The site considered here, on the proteolytic subunit of the ATP-dependent Clp protease from Micrococcales, posed a problem of mixed chemistry. Its largely helical surface set nonpolar side chains among charged ones, so a binder had to cover the former without stranding the latter away from water. All structures and binding effects described here were computed, and only experiments could confirm them.

Target sequence: MHTRSATSPPMFSDADESPPTTTIPESQRMLYAYRSVVFNGELRDENGMEIISRLVLLSAEDPRSDIHLWINSPGGSVPMMHAIADTIAALPNDVVTIAFGWAASAGQFVLSMGTTGKRLALPRARILLHQGSGGIGGAAADIELQGDDLREVRDSVLQRIAEATGKTHERIFEDSLRDRWFTAEEAIEYGLIDRVLTSPADLHAQIGGGR

Starting minibinder, 94 residues: DADDKEIEELFAELFELMFDFISAKNPEEYKKGAKEILEFLAELIPAVIESGNPLAARMLNIVIKILKKIFDDYEEIMGDNDDFKEFFEEFFDN

In silico complex, binder last:
């Protein structure tokens, strides 16, 4: 027995998609009520799957309303990065991505893979574009691939960023050779995100019951 | 057939298999994980259909779409995946 609707608004759920109950902390039930999932900290295999399962459950419960993915991450597991991005692309819902501290490496990639027009940041968020290793199967496992395979994965990641920003692959390749930090406004100008949430009314309109 | 709790347990197992599949470090692990997922789907799909549970049906459809996206992303790198291609063609074309 489990129904997320039994403990719905105004509460959020934690990354764990267990049935909502009276034992769920107030803050977690509030996140669930606003259809929000949090990608916080280093991306690992375990929390990557937790994020994916919550995205799937929210979508299955309501395949029409927006889902919000909050991001504060230095990056991490490349396989989980790709899996989250593929999940976003596979969902029938629009996924609003929102940077709320920093989004670097895998965090920046997932941020930019949000639904076009719905990739957001809070005003003080910082976004890092860099090339990374681009491996498959986790950081260490990509050494089992031949160099041409590693280059192709990296080029695929850069191509997806190019499409998301409206820039050429060559431009993204050159701009990412060195770490390049963006303020939220600079990230908009570059095309990594679409808009900054600047006020409580703006935040409420974005994630409140109006969806 | 299965109650909602049994269906939830089957999905939990599917997510564990997805974890192993996504975590594959080489083409052999990828192919093994893909085979394990396909074999498990042979059990899960009939259980979901028999349950008549609309939430379970939507979850199943979403997960299979995710798997197809992951498969497509890694196809060139992970080697021959003909069993997966045949499964997705049959699932989505029907």
């Amino acid at each position: 027995m489990h129904t997320r609707s039994a403990t719905s608004p105004p509460m959020f759920s934690d990354a764990d998609e267990s049935p909502p109950t009276t034992t769920i902390p107030e803050s977690q039930r509030m996140l669930y009520a606003y259809r929000s999932v949090v990608f916080n900290g280093e991306l690992r295999d375990e929390n990557g799957m937790e994020i994916i399962s919550r995205l799937v459950l929210l979508s299955a419960e309501d395949p029409r309303s927006d889902i919000h993915l909050w991001i504060n991450s230095p990056g991490g597991s490349v396989p989980m990065m790709h899996a989250i991005a593929d999940t976003i692309a596979a969902l029938p819902n629009d996924v609003v991505t929102i940077a709320f501290g920093w989004a670097a490496s895998a965090g920046q990639f997932v941020l930019s893979m949000g639904t076009t027009g719905k990739r957001l940041a809070l005003p003080r968020a910082r976004i890092l574009l860099h090339q990374g290793s681009g491996g498959i199967g986790g950081a260490a496992a990509d050494i089992e691939l031949q160099g041409d395979d590693l280059r192709e994965v990296r080029d695929s990641v850069l191509q997806r960023i190019a499409e998301a920003t409206g820039k050429t692959h060559e431009r993204i390749f050159e701009d990412s050779l060195r770490d390049r930090w963006f303020t939220a406004e600079e990230a908009i100008e570059y095309g990594l995100i679409d808009r900054v949430l600047t006020s409580p009314a703006d935040l409420h309109a974005q994630i409140g019951g109006g969806r | 057939d299965a109650d909602d709790k049994e269906i939830e347990e089957l999905f939990a197992e599917l997510f564990e298999l997805m974890f192993d599949f996504i975590s594959a470090k080489n083409p052999e692990e990828y192919k093994k994980g893909a085979k394990e997922i396909l074999e498990f789907l042979a059990e899960l799909i009939p259980a979901v259909i028999e349950s008549g549970n609309p939430l379970a049906a939507r979850m199943l459809n979403i997960v299979i779409k995710i798997l197809k996206k992951i498969f497509d992303d890694y196809e060139e790198i992970m080697g021959d995946n003909d069993d997966f291609k045949e499964f997705f063609e049959e699932f989505f074309d029907n």

The starting binder engaged the target mainly through its first and third helices. On helix 1, Phe15 and Phe19 lay against target Met49, and Ile22 met target Pro79, Met80 and Ala83. Helix 3 ran from target Ala60 and Val56 past Thr87 and Asp86. Each mutant was compared with the baseline, the best design up to that point.

## Mutant 1: L55V and V63I

With L55V and V63I, both in helix 3, the design was predicted to bind better. Binder Leu55 had contacted target Ala60 and Glu61, whereas the shorter valine met only Ala60. Ile63 grazed target Val56, as Val63 had, and binder Arg58 gained a contact with target Pro63. Withdrawing a hydrocarbon group from a carboxylate may have helped, but the mutations were not tested separately. Both entered the baseline.

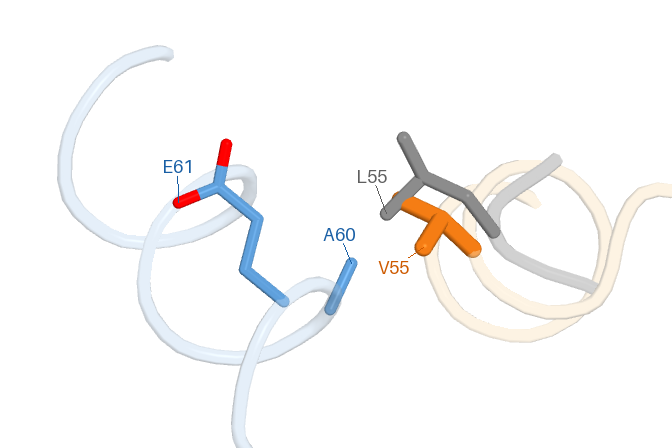
L55V beside target Ala60 and Glu61, with the old side chain gray, the new one orange and target residues blue. Here and below, any dashes link polar atoms that lie close in one sampled model; some don't hold up in repeat predictions, and the text doesn't count them.

## Mutant 2: M59Q and I66N

The helix 3 pair M59Q and I66N was predicted to bind far worse. Binder Met59 had covered target Val56, Leu57 and Ala60, and Ile66 had rested on target Thr87. The mutant could not be placed reliably on the target. Amides are costly to bury without hydrogen-bond partners, a plausible liability at either position.

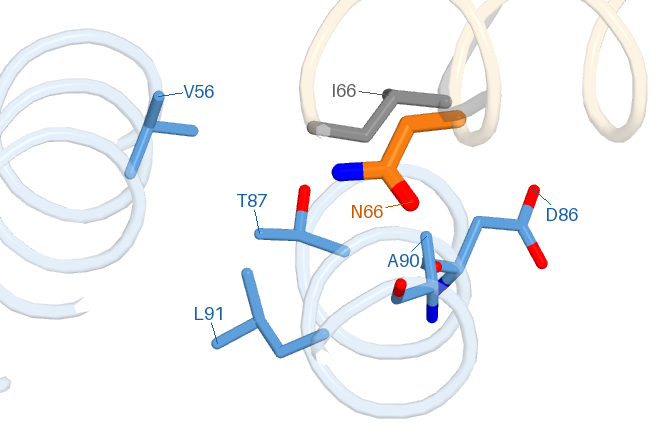
I66N, laid onto the earlier design's pose, with target Val56, Asp86, Thr87, Ala90 and Leu91.

## Mutant 3: Y74L

Y74L left predicted binding essentially unchanged. Binder Tyr74, in helix 3, had only brushed target Pro79, and leucine made no lasting contact. The aromatic ring and its hydroxyl apparently contributed little. The baseline kept tyrosine.

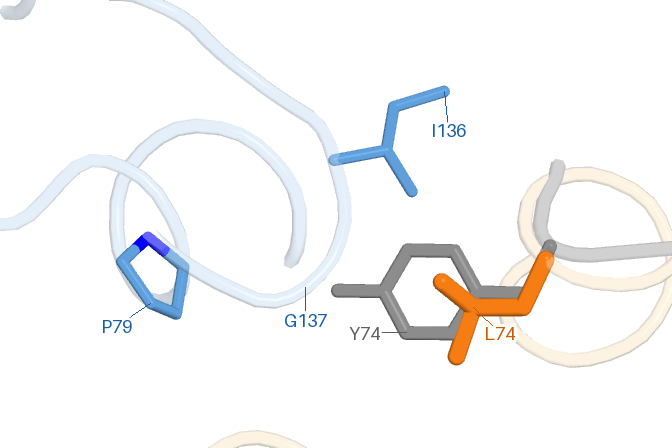
Y74L near target Pro79, Ile136 and Gly137.

## Mutant 4: V55A

V55A was predicted to bind much worse. Binder Val55 had sat against target Ala60, and with alanine no dependable binding arrangement emerged. Although valine had served in place of leucine, a lone methyl group may have been too small to cover this spot.

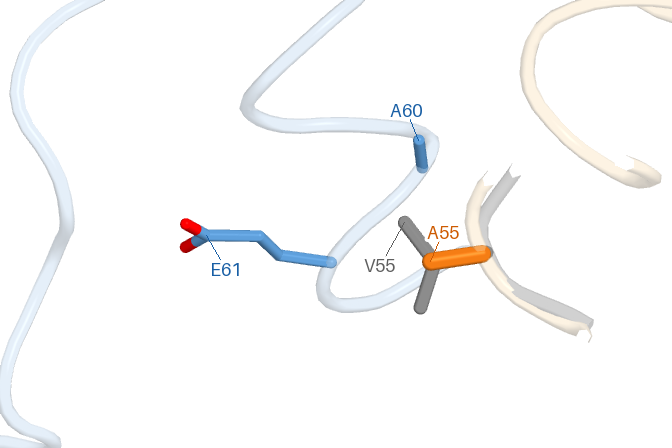
V55A beside target Ala60 and Glu61.

## Mutant 5: A24K and K25D

Combining A24K and K25D, in the loop after helix 1, gave a design predicted to bind far worse. Binder Ala24 had lightly touched target Ile143, and Lys25 had lain against target Asp142. The mutant's position on the target was uncertain. Aspartate may have been repelled by Asp142, or the new lysine may have crowded Ile143.

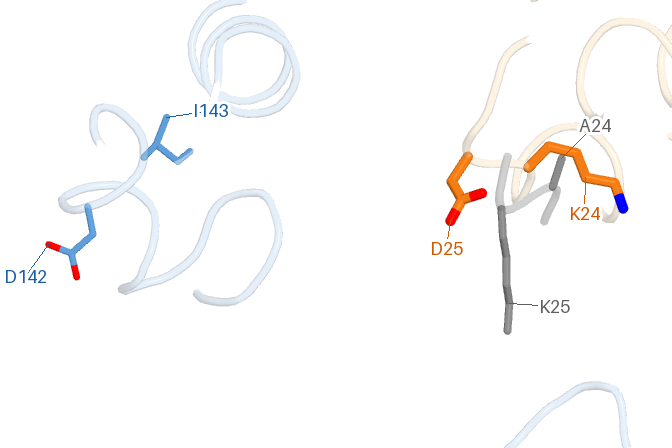
K25D and A24K with target Asp142 and Ile143.

## Mutant 6: I22L and I62M

The mutant carrying I22L and I62M was predicted to bind much worse. Binder Ile22 had fitted against target Pro79, Met80 and Ala83, and Ile62, in helix 3, against target Val56, Ser59 and Leu91. No trustworthy complex was obtained. Both replacements were hydrophobic but lacked isoleucine's branch next to the backbone, suggesting that shape mattered at one position or both.

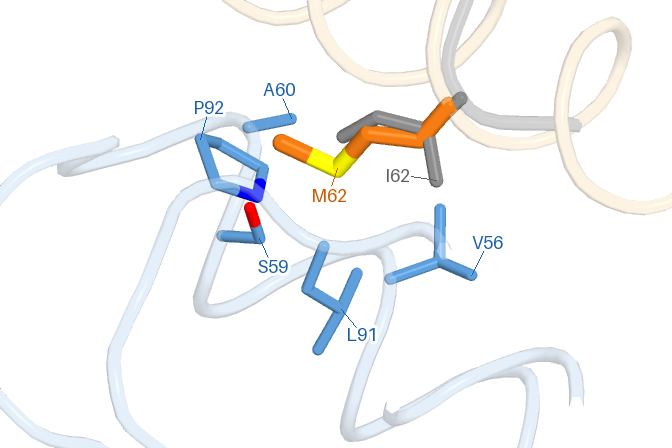
I62M, laid onto the earlier design's pose, with target Val56, Ser59, Ala60, Leu91 and Pro92.

## Mutant 7: R58Q and M59L

R58Q together with M59L was predicted to bind far worse. Binder Arg58 had hydrogen-bonded to the backbone of target Ala60 while lying along Ala60 and Pro63, and Met59 had spanned target Val56, Leu57 and Ala60. The mutant's docking was too uncertain to interpret. Glutamine may have lacked arginine's reach, or branched leucine may have fitted less well than flexible methionine.

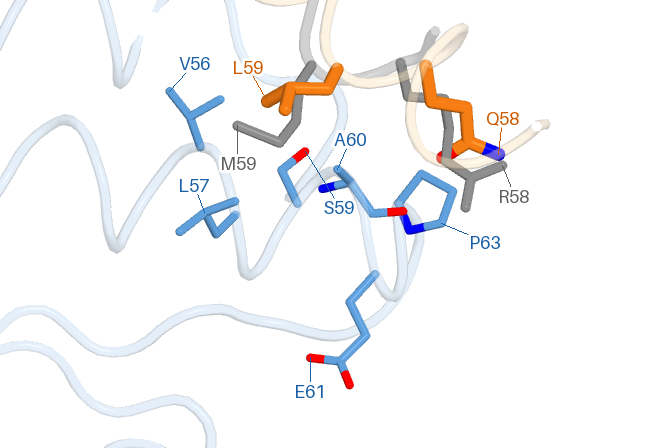
M59L and R58Q with target Val56, Leu57, Ser59, Ala60, Glu61 and Pro63.

## Mutant 8: I22H and K69I

With I22H and K69I, the binder was predicted to bind much worse. Binder Ile22 had occupied the patch formed by target Pro79, Met80 and Ala83, and Lys69, in helix 3, had stretched across target Asp86, Ala89 and Ala90. The new contacts could not be established. The pair put a polar ring on a nonpolar surface and removed a positive charge near an aspartate, and either could have been costly.

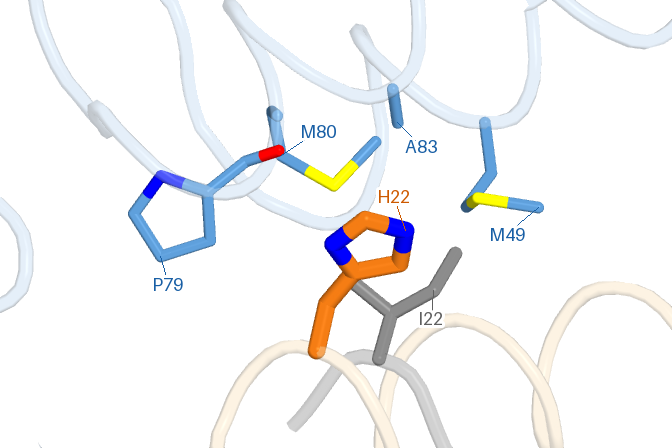
I22H with target Met49, Pro79, Met80 and Ala83.

## Mutant 9: E76P

E76P yielded a design predicted to bind better. Binder Glu76, in helix 3, had placed its negative charge close to target Glu152, which the uncharged proline merely skimmed. Binder Ile77 lost its contact with target Leu145. Relief of repulsion was the simplest explanation, although proline may also have reshaped the local backbone. E76P joined the baseline.

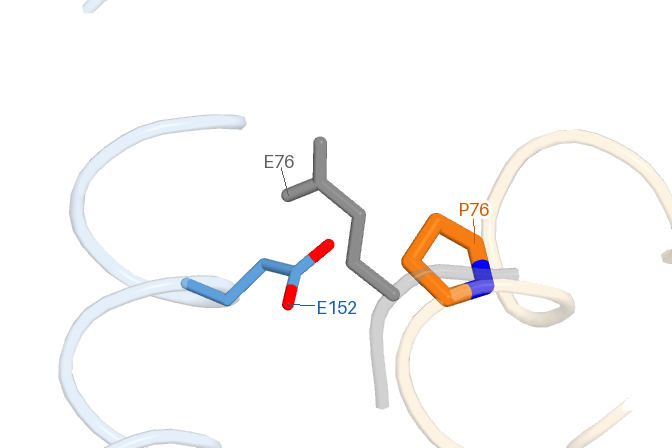
E76P near target Glu152.

## Mutant 10: I22F

I22F alone was predicted to bind far worse. Isoleucine's fit against target Pro79, Met80 and Ala83 gave way to a complex with no well-defined geometry. Because phenylalanine is also hydrophobic, the bulk and rigidity of its ring were the likelier problem.

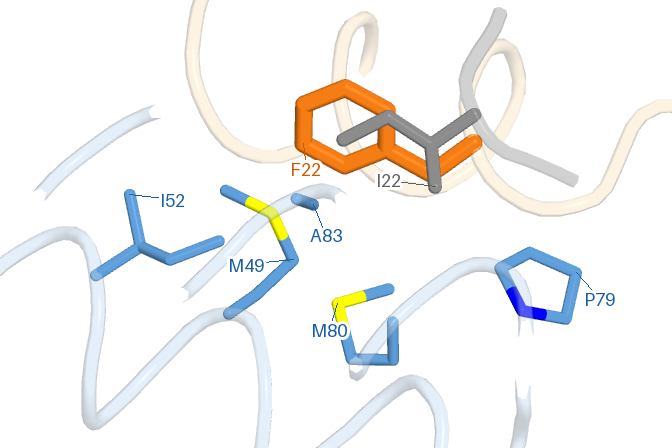
I22F with target Met49, Ile52, Pro79, Met80 and Ala83.

## Mutant 11: D73R

After the helix 3 charge reversal D73R, the design was predicted to bind better. Binder Asp73 had formed a salt bridge with target Arg160 but sat near the like charge of target Asp86. Arginine inverted this arrangement, pairing with Asp86 and approaching Arg160, and it also leaned on target His82. Elsewhere, binder Lys25 lost a backbone hydrogen bond to target Glu144, and Ile77 left target Val153. The new ion pair and added packing apparently outweighed these costs, and D73R was carried forward.

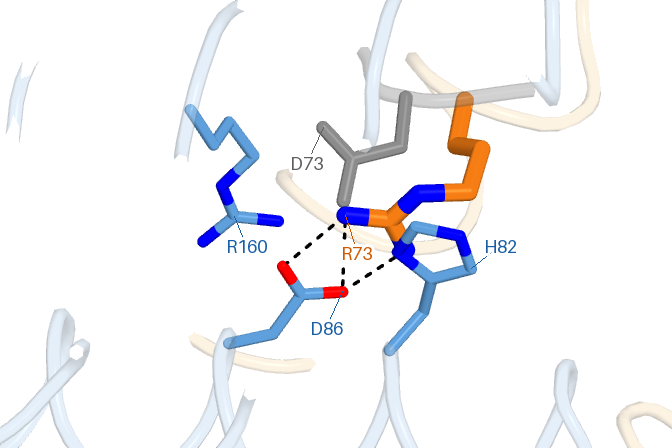
D73R with target His82, Asp86 and Arg160.

## Mutant 12: L17Q and I22L

The helix 1 mutations L17Q and I22L were predicted to bind about as well as the baseline. Neither residue at binder position 17 held a contact with the target. Leu22 met target Pro79 and Met80, as Ile22 did in this baseline, and binder Met18 picked up target Met49. Leucine could therefore be accommodated, which cast suspicion on I62M in mutant 6, although the baseline had changed in between. Neither mutation was retained.

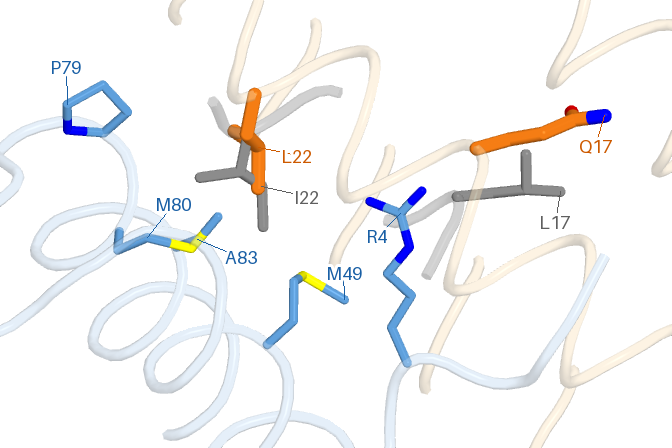
I22L and L17Q with target Arg4, Met49, Pro79, Met80 and Ala83.

## Mutant 13: N26T and Y30K

N26T, in the loop after helix 1, and Y30K, in helix 2, were together predicted to bind better. Binder Asn26 no longer had a stable contact in the baseline, whereas threonine settled against target Glu144. Position 30 stayed clear of the target with either residue. Binder Met18 gained target Met49, and Ser23 exchanged its hydrogen bond to target Asp45 for a packing contact. Small, polar threonine plausibly suited the exposed glutamate, but an indirect effect of Lys30 could not be excluded. Both became part of the baseline.

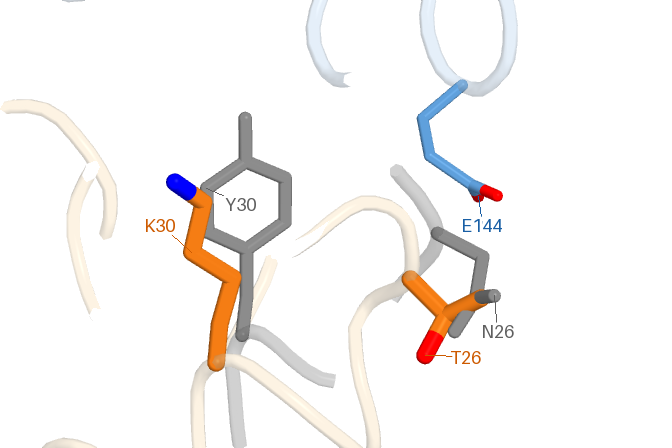
N26T and Y30K with target Glu144.

## Mutant 14: I22F and K25Q

Paired with K25Q, I22F was predicted to bind worse. Binder Phe22 kept target Met80 but traded Pro79 for Met49 and Ala83. Lys25 had grazed target Glu144, and glutamine brushed Ala140 and Ala141 as well. Binder Ser23 returned from packing against target Asp45 to hydrogen bonding with it, while Phe15 lost target Val56 and Ile70 lost target Asp86. As in mutant 10, the ring may have been too bulky, here disturbing neighboring contacts, though losing the lysine's charge could also have contributed.

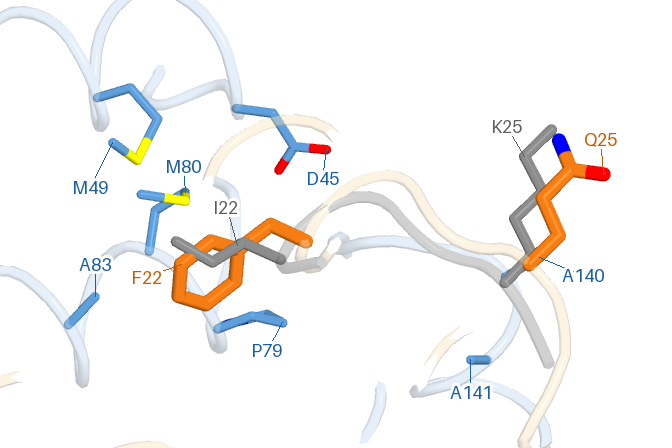
I22F and K25Q, with the old binder laid onto the new pose, among target Asp45, Met49, Pro79, Met80, Ala83, Ala140 and Ala141.

## Mutant 15: A12D

A12D made no appreciable difference to predicted binding. Binder position 12, in helix 1, had no persistent target contact as alanine or aspartate, so the added charge probably remained in water. Binder Lys25 regained its backbone hydrogen bond to target Glu144, and Ile77 met target Ile143, without evident benefit. The baseline kept alanine.

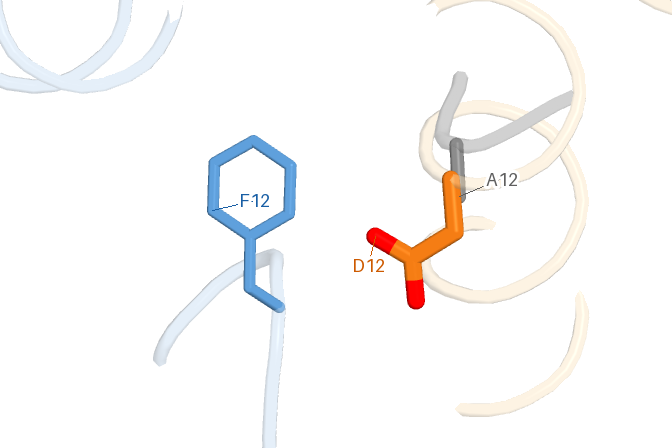
A12D with target Phe12.

## Final design and requirements of the site

The best design was mutant 13, carrying N26T, Y30K, L55V, V63I, D73R and E76P. It was predicted to bind far better than the starting design, with a confidently modelled interface.

Final sequence: DADDKEIEELFAELFELMFDFISAKTPEEKKKGAKEILEFLAELIPAVIESGNPVAARMLNIIIKILKKIFDRYEPIMGDNDDFKEFFEEFFDN

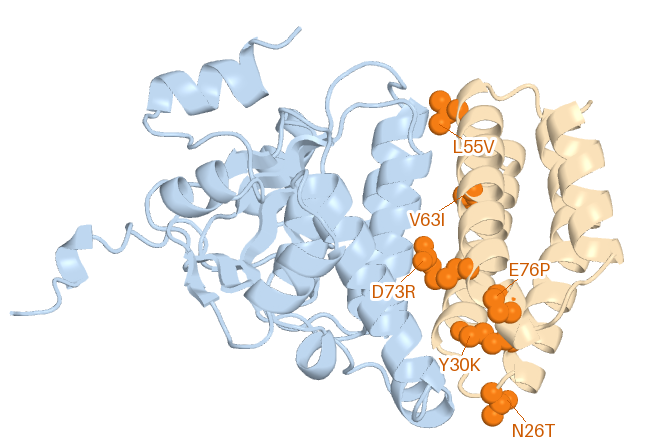
The final complex, with the target pale blue, the binder pale orange and side chains that differ from the start as orange spheres.

The predictions favored a closely fitted nonpolar core. Binder Phe15, Met18 and Phe19, none of them mutated, covered target Met49. Position 22 suited isoleucine or leucine against target Pro79 and Met80, but not phenylalanine. On helix 3, Val55, Met59, Ile62 and Ile63 covered the target surface around Val56 and Ala60, and Ile66 met target Thr87. Alanine at 55 was disfavored, as were paired mutations that altered the polarity or shape of 59, 62 or 66.

Around that core, the predictions favored side chains matched to the target's polar groups: binder Arg58 reaching the backbone of target Ala60, Lys69 and Arg73 beside target Asp86 and, more tentatively, Thr26 at target Glu144. Acidic residues were best avoided at binder positions 73 and 76, and possibly 25, where they faced target carboxylates. Binder positions 12, 17 and 74 made little or no contact and tolerated the replacements tried.